Side-chain edits at a nanobody interface with a flavobacterial RNA-binding protein

An arginine set between an aspartate and a glutamate on a helical face was the most distinctive residue of the site on the target, an RNA-binding protein from Flavobacteriia. The binder was a 125-residue nanobody. All structures and outcomes were predicted computationally, and none was tested by experiment.

Target sequence, possibly a single domain: MSNPKDKYEPKPIKSVLKDIIAQKPLKKGVQQIRICNAWAETMGEHIASYTDEVRFSHNTLYVTLHSAPLKMELSYGLDDLVKRINEHLEGNYVQKIALI

Starting nanobody: QVQLQESGGGLVQAGGSLRLSCAASGGTEFITAVGWFRQAPGKEREFVAASDWISGSTYYADSVRGRFTISRDNAKNTVYLEMNSLKPEDTAVYYCAASLYKVPRVGLPREYMFWGQGTQVTVSS

Co-folded model of the target and the binder:
Amino acid sequence: MSNPKDKYEPKPIKSVLKDIIAQKPLKKGVQQIRICNAWAETMGEHIASYTDEVRFSHNTLYVTLHSAPLKMELSYGLDDLVKRINEHLEGNYVQKIALI
Amino acid sequence: QVQLQESGGGLVQAGGSLRLSCAASGGTEFITAVGWFRQAPGKEREFVAASDWISGSTYYADSVRGRFTISRDNAKNTVYLEMNSLKPEDTAVYYCAASLYKVPRVGLPREYMFWGQGTQVTVSS
């Protein structure tokens, strides 16, 4: 007679998700989401409310803002923003920010 | 560009009062915080007071708590520093500074993107 516990011990959902995320292509996707989320987390809710889209590609964070005056003000400090976002991420993931 | 201009400095006797103003222009609708800093001759720039415009919270260095008050007038895009019971140790150039992003440590000058030119406050004994 088989042990009922062995028969009814499926992997927990967290363990299954961990294995899927550890696969190389999904691991990159999770990191991309984490990097994109760092924009709002660094800028705060006020500035994030002007953000339509954030994308990360080839070490560049592309941020779409629906305010031309805000784009102009932030453009003066993009190198400093890169440093702040990387400090938040605890690594040198972003090399450039492009405001669209 | 956000521009900041301080005014209201001058010479005052110990125990006196002054009101500093910081007028902001440009992209002022994006400012999240304004801080006051000061630098005395031969000393490093130090934090005085800050106003977080999102939360409404105010912050003060221990050396000025109870004597200085930071406030703002939203209609004029102006921040004030009311300085009472002034001491010779308060003698310094006072700077206002502003940021467009989250300021987790209001007392650190590096958290601020824009700076005024400064206004001299001299307190004679």

Residues were numbered sequentially along each chain, not by an antibody scheme. Each candidate was made from and compared with the baseline, the best design up to that point.

The first candidate combined F30L and Y101Q, which were predicted to hurt binding greatly. In the starting design, F30 in CDR1 rested against target I47, Y50, P69 and L70. Y101 in CDR3 lay against target M43, L81 and R84 and hydrogen-bonded to target D80. Without these rings the nanobody could not be placed reliably, although the paired edits left each one's share unclear.

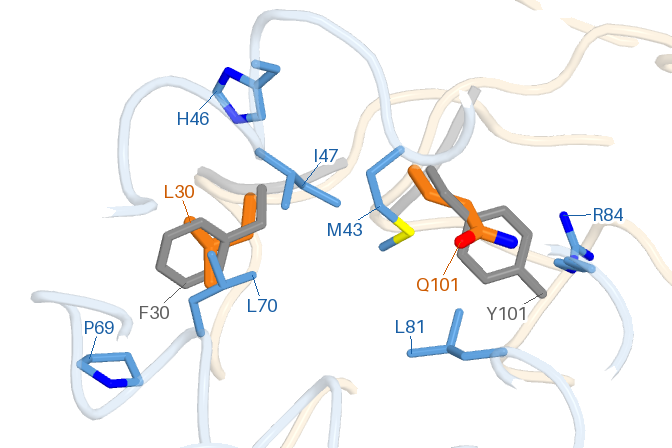
F30L and Y101Q, with old side chains in gray, new ones in orange and target residues, including M43, I47, L70 and R84, in blue. The close-ups each come from a single predicted structure, whose polar contacts are dashed; some don't hold up in repeat predictions, and the text doesn't count them.

The variant carrying G26R and Y101R was predicted to associate more readily than the baseline. Position 26 in CDR1 only grazed target E73, before and after. R101 kept the tyrosine's packing against target M43, L81 and R84 and replaced the hydrogen bond to target D80 with a salt bridge. Arginine's long stem and charged tip plausibly suited this mixed surface, though its effect was not isolated. The gain came even though binder R101 and R110 lay near the like charge of target R84, and binder G27 lost its backbone hydrogen bond to target E73. Both edits were carried forward.

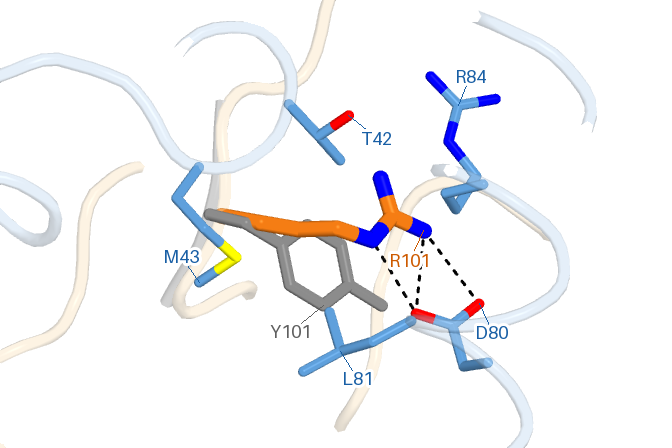
Y101R beside target M43, D80, L81 and R84.

With E29I, the nanobody was expected to bind less readily. This CDR1 position kept its backbone hydrogen bond to target H46, so the contacts did not explain the decline.

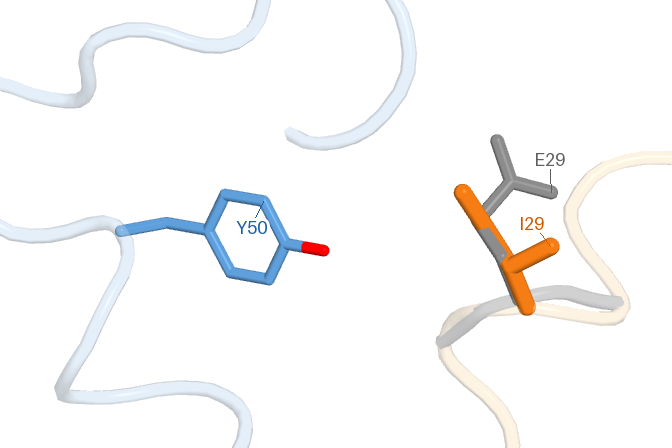
E29I near target Y50.

The F30Y variant looked like a far worse binder than the baseline in the prediction. Where phenylalanine had settled against target I47, Y50, P69 and L70, tyrosine gave no dependable arrangement. Its hydroxyl may have been costly to accommodate on this largely nonpolar patch.

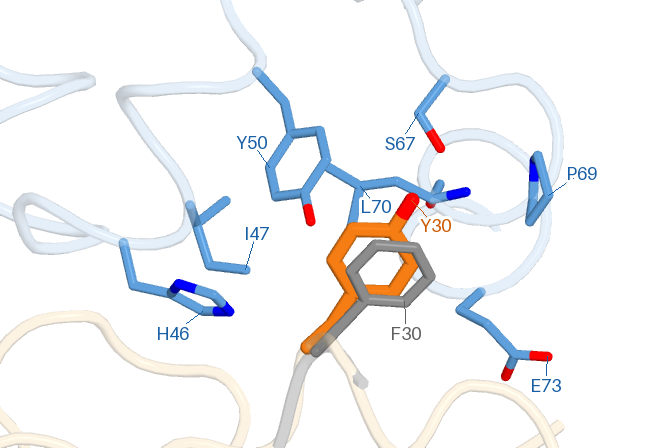
F30Y laid onto the earlier design's pose, with target I47, Y50, P69 and L70.

The edit F30G was predicted to hurt binding severely. Glycine removed the side chain that had covered the same patch, and the complex could not be modelled with confidence. Lost packing and a looser CDR1 were both plausible causes.

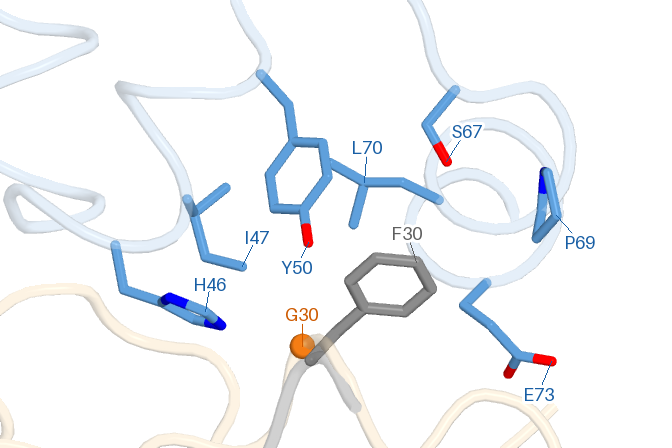
F30G laid onto the earlier design's pose, with target I47, Y50, P69 and L70.

The V106P variant was computed to associate more readily than the baseline. Neither residue at this CDR3 position made lasting contact with the target. Proline restricts the backbone and may have steadied the loop, but the contacts offered no explanation. The edit joined the baseline.

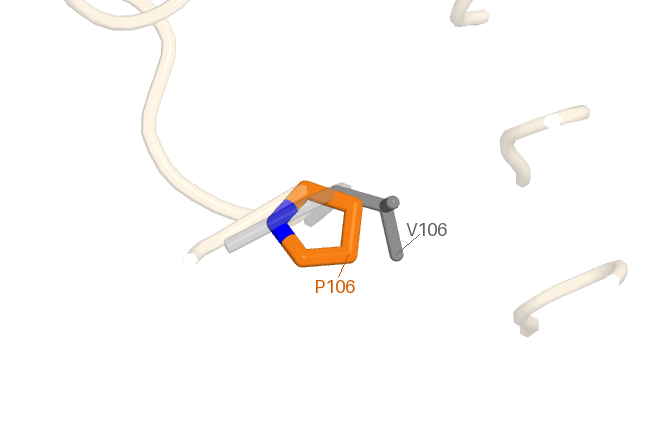
V106P, with no target residue close enough to be drawn.

After F30W, the modelled nanobody bound less readily. Tryptophan retained the contacts with target I47, Y50, P69 and L70 and reached target E73, while binder E29 gained a hydrogen bond to target Y50. The larger ring thus touched more of the target but perhaps fitted it less well.

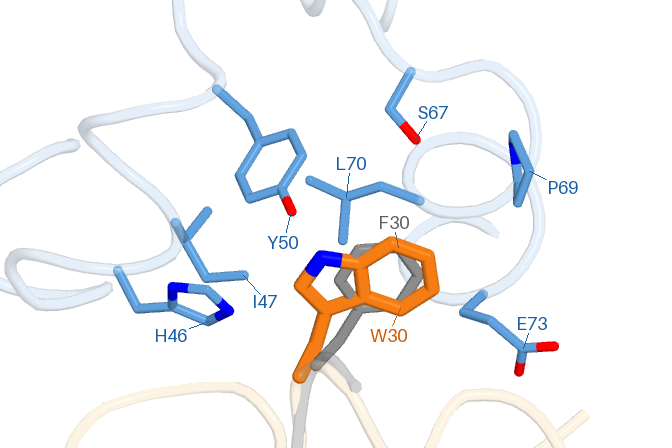
F30W among target I47, Y50, P69, L70 and E73.

The F30L variant looked like a much poorer binder in the prediction. The ring's packing around target Y50 and L70 gave way to an uncertain placement, this time with no accompanying edit. Hydrophobicity alone seemed insufficient, since leucine is nonpolar but lacks a broad, flat face.

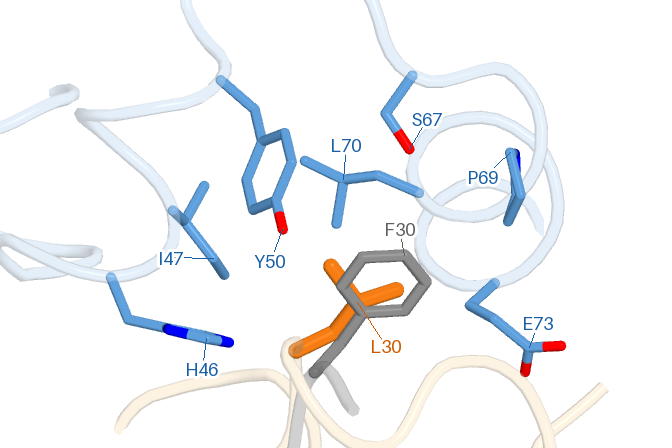
F30L with target I47, Y50, P69 and L70.

The edit L100A was expected to weaken binding sharply. L100 in CDR3 had leaned on target E73 and L74, and with alanine no reliable binding geometry emerged. A methyl group was probably too short to reach that surface.

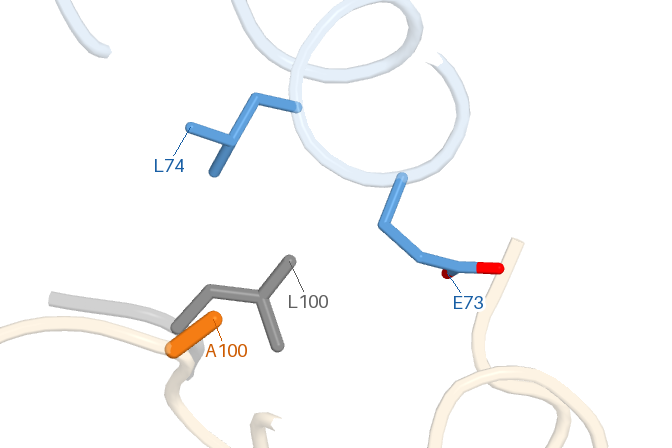
L100A beside target E73 and L74.

The candidate pairing F30W with R101I was predicted to associate far less readily. W30 kept target Y50 and L70 but exchanged target I47 and P69 for H46 and S67. I101 lay against target M43, L81 and R84 but could not form the salt bridge to target D80. Binder K102 also lost a backbone hydrogen bond to target T42. Less positive charge near target R84 and a new backbone hydrogen bond to it from binder E111 evidently did not compensate. Because F30W alone had cost less, R101I probably added to the loss.

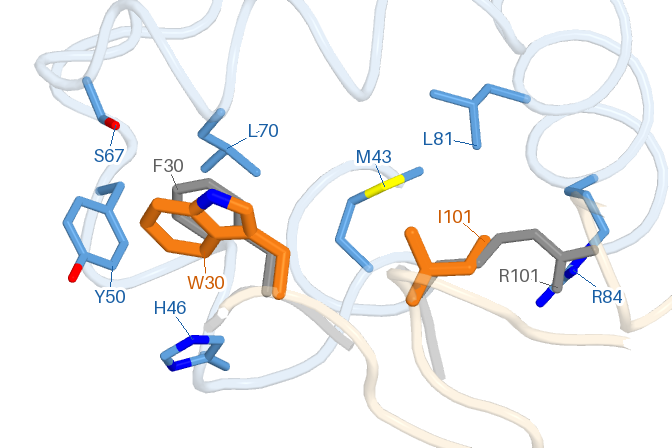
F30W and R101I with target M43, H46, Y50, L70 and R84.

With R105K, the nanobody was predicted to bind more readily. R105 in CDR3 had formed a salt bridge with target E87 while sitting close to the positive target R84, whereas lysine made no persistent target contact. Relief of that repulsion may have outweighed the lost bridge. The edit was carried forward alongside G26R, Y101R and V106P.

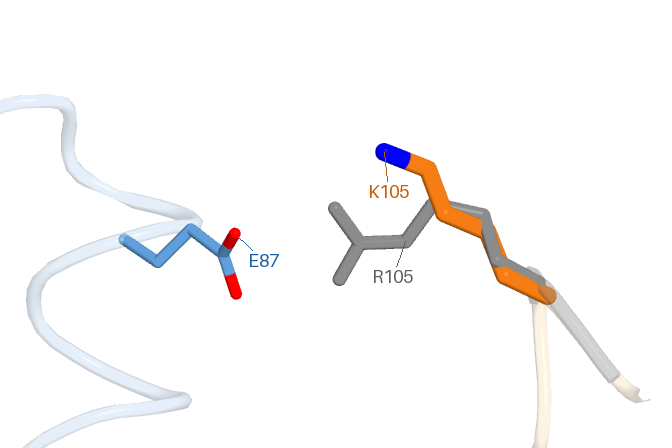
R105K with target E87.

The F30N variant looked like a far weaker binder when modelled. In this baseline F30 sat against target Y50, P69 and L70, and asparagine left the nanobody without a well-defined position. A small polar amide was presumably a poor match for those side chains.

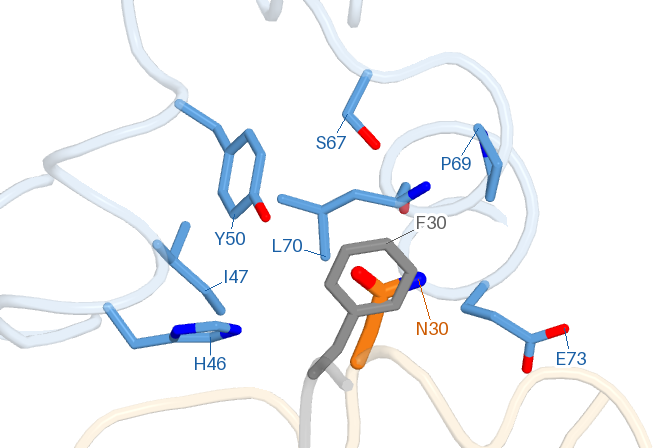
F30N with target Y50, P69 and L70.

The edit L100V was computed to hurt binding greatly, although valine still touched target E73 and L74. Binder K102 lost its backbone hydrogen bond to target T42 while gaining packing against target M43. At target R84, packing by binder R110 gave way to a salt bridge from binder E111. As with alanine, a shorter side chain may have seated CDR3 less well.

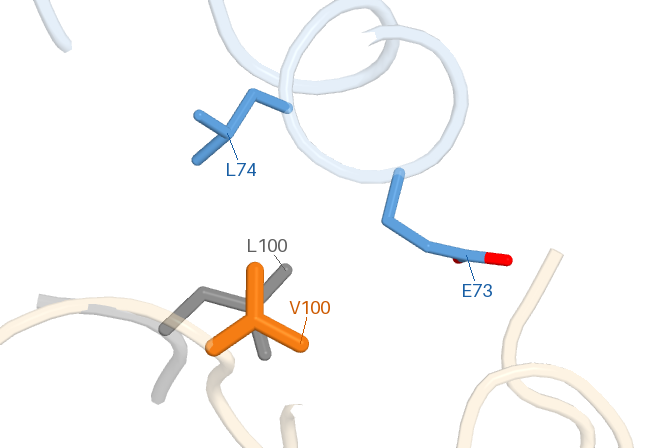
L100V beside target E73 and L74.

The I54D variant was expected to associate less readily than the baseline. In CDR2, aspartate preserved isoleucine's contact with target H46 and added hydrogen bonds to the backbone of target E45 and H46. Elsewhere, binder R101 gained packing against target L81, but binder R110 and F114 lost theirs against target R84 and Y76, respectively. Partly burying a negative charge near target E45 may have cost more than the new bonds returned.

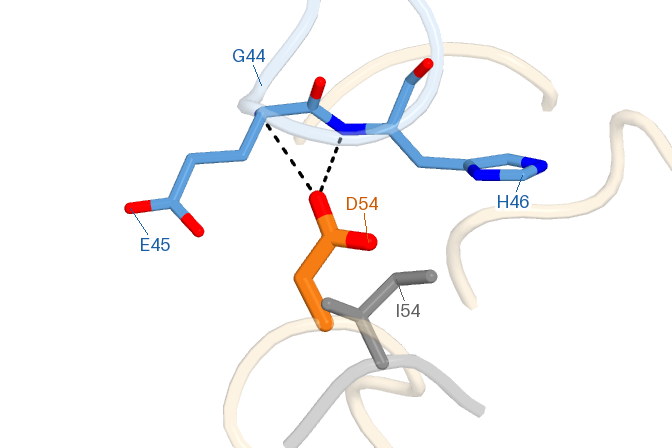
I54D next to target G44, E45 and H46.

Carrying T32V and R101S, the modelled nanobody bound less readily. T32 in CDR1 had only skimmed target H46 and I47, and valine settled against that histidine. S101 still touched target M43 and hydrogen-bonded to target R84, but the salt bridge to target D80 was gone. Binder K102 gained packing against target T42, and binder R110 and E111 gained backbone hydrogen bonds to target R84, though R110 lost its packing there. The missing bridge was a plausible cause, but neither edit was tried alone.

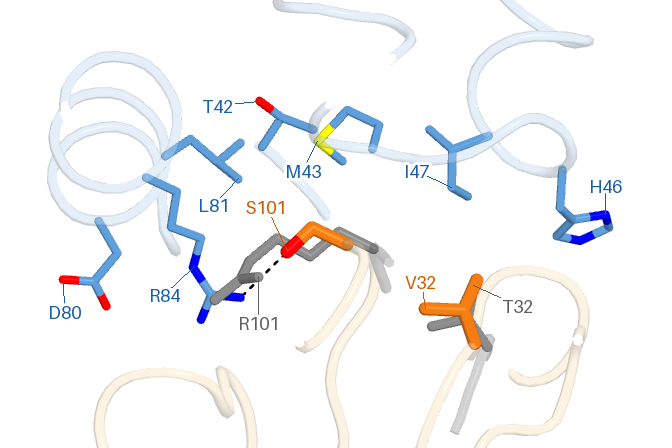
T32V and R101S with target M43, H46, I47, D80 and R84.

The variant with R101Y and K102P looked like a much worse binder in the prediction. Tyrosine traded the salt bridge for hydrogen bonds to target D80 and R84. In CDR3, the backbone of K102 had hydrogen-bonded to that of target T42 and M43, whereas proline merely rested against target M43 and G44. Proline has no amide hydrogen to donate, which probably helped break this pairing, although either edit could have driven the decline.

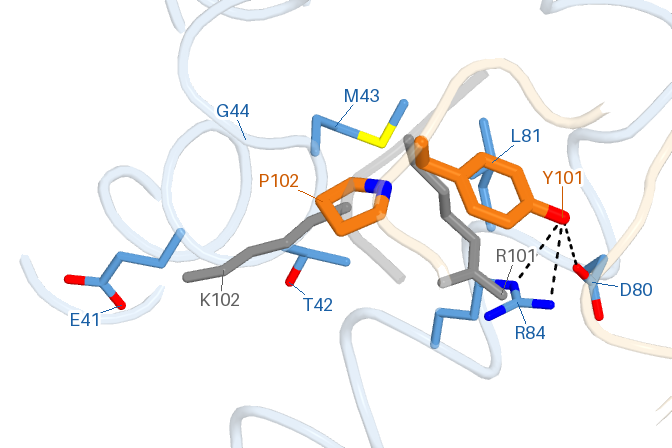
R101Y and K102P with target T42, M43, G44, D80 and R84.

The edit F30Y, applied to the current baseline, was predicted to impair binding greatly. This time the ring could be placed, against target I47, Y50, P69 and L70, with a hydrogen bond to target S67. These contacts did not account for the loss, though the bond may not have repaid the cost of stripping water from the hydroxyl.

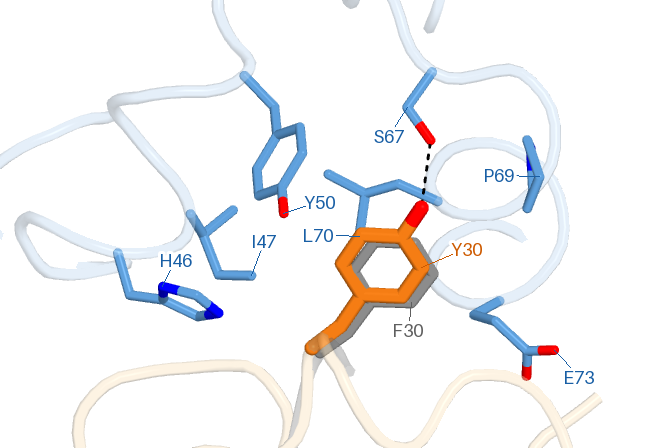
F30Y among target I47, Y50, S67, P69 and L70.

The candidate with E29G and K102H was computed to associate far less readily. G29 lost the backbone hydrogen bond to target H46 and scarcely reached that residue. H102 kept the backbone pairing with target M43 but gave up the bond to target T42 and the contact with target G44. Both loops thus lost anchoring, and their contributions could not be separated.

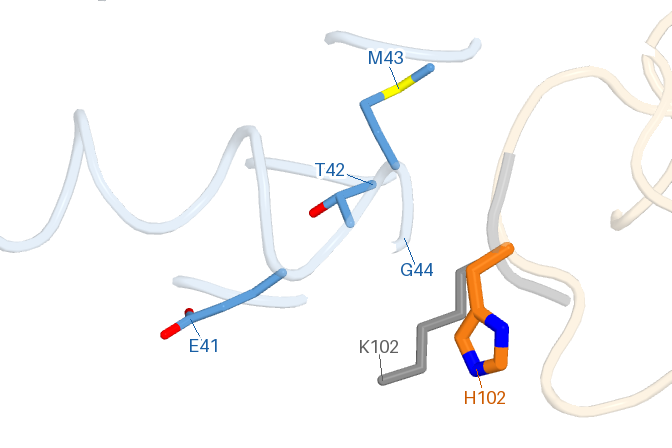
K102H beside target E41, T42, M43 and G44.

With F30W on the current baseline, the nanobody was expected to bind far less readily. Tryptophan added target I47 and E73 to phenylalanine's contacts, and binder E29 again hydrogen-bonded to target Y50. However, binder I54 and R110 lost their packing against target H46 and R84, respectively, suggesting that the bulkier ring was accommodated at the expense of other loops.

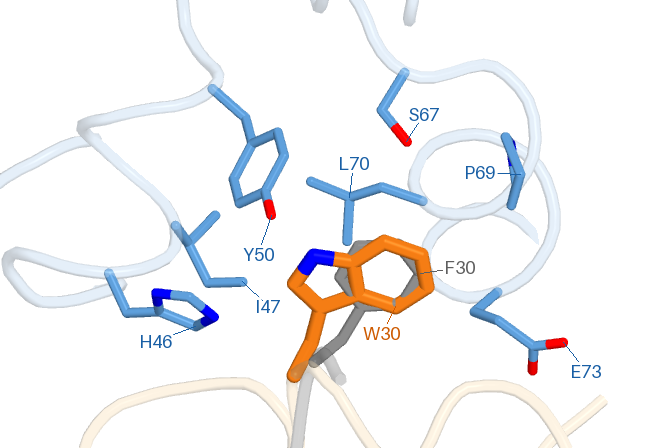
F30W with target H46, I47, Y50, P69, L70 and E73.

The best design overall carried G26R, Y101R, R105K and V106P. It was predicted to bind far better than the starting nanobody, and its interface was modelled with moderate confidence.

Final nanobody: QVQLQESGGGLVQAGGSLRLSCAASRGTEFITAVGWFRQAPGKEREFVAASDWISGSTYYADSVRGRFTISRDNAKNTVYLEMNSLKPEDTAVYYCAASLRKVPKPGLPREYMFWGQGTQVTVSS

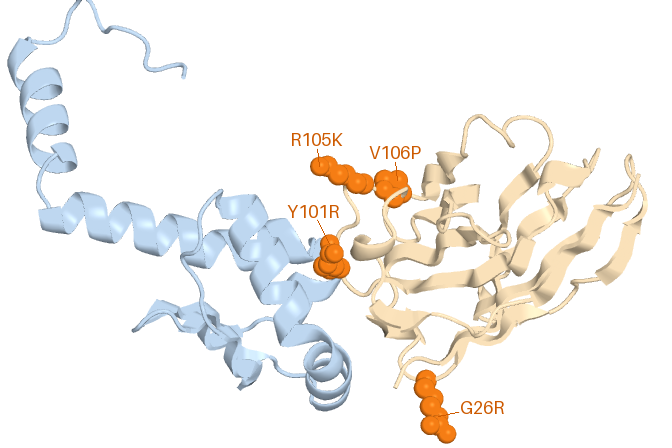
The whole final complex, with the target in pale blue, the nanobody in pale orange and the side chains changed by G26R, Y101R, R105K and V106P as orange spheres.

Taken together, the predictions favored phenylalanine at binder position 30 against target Y50, P69 and L70, and leucine at 100 against target E73 and L74. They also favored arginine at 101, lying along target M43 and bridging to target D80, and a residue at 102, such as lysine, whose backbone could pair with target T42 and M43. Those two preferences rested only on combined edits. Near target H46, binder E29 and I54 fared better than their replacements. Supporting contacts, never edited directly, joined binder Q1 and V2 to target E73, binder R110 to target E87, and binder M113 and F114 to target G77 and Y76. Away from direct contact, the predictions favored proline at binder position 106 and a lysine at 105 that stayed clear of target R84. They disfavored smaller, larger or more polar side chains at binder position 30, shorter ones at 100 and aspartate at 54, even when the replacement brought new contacts.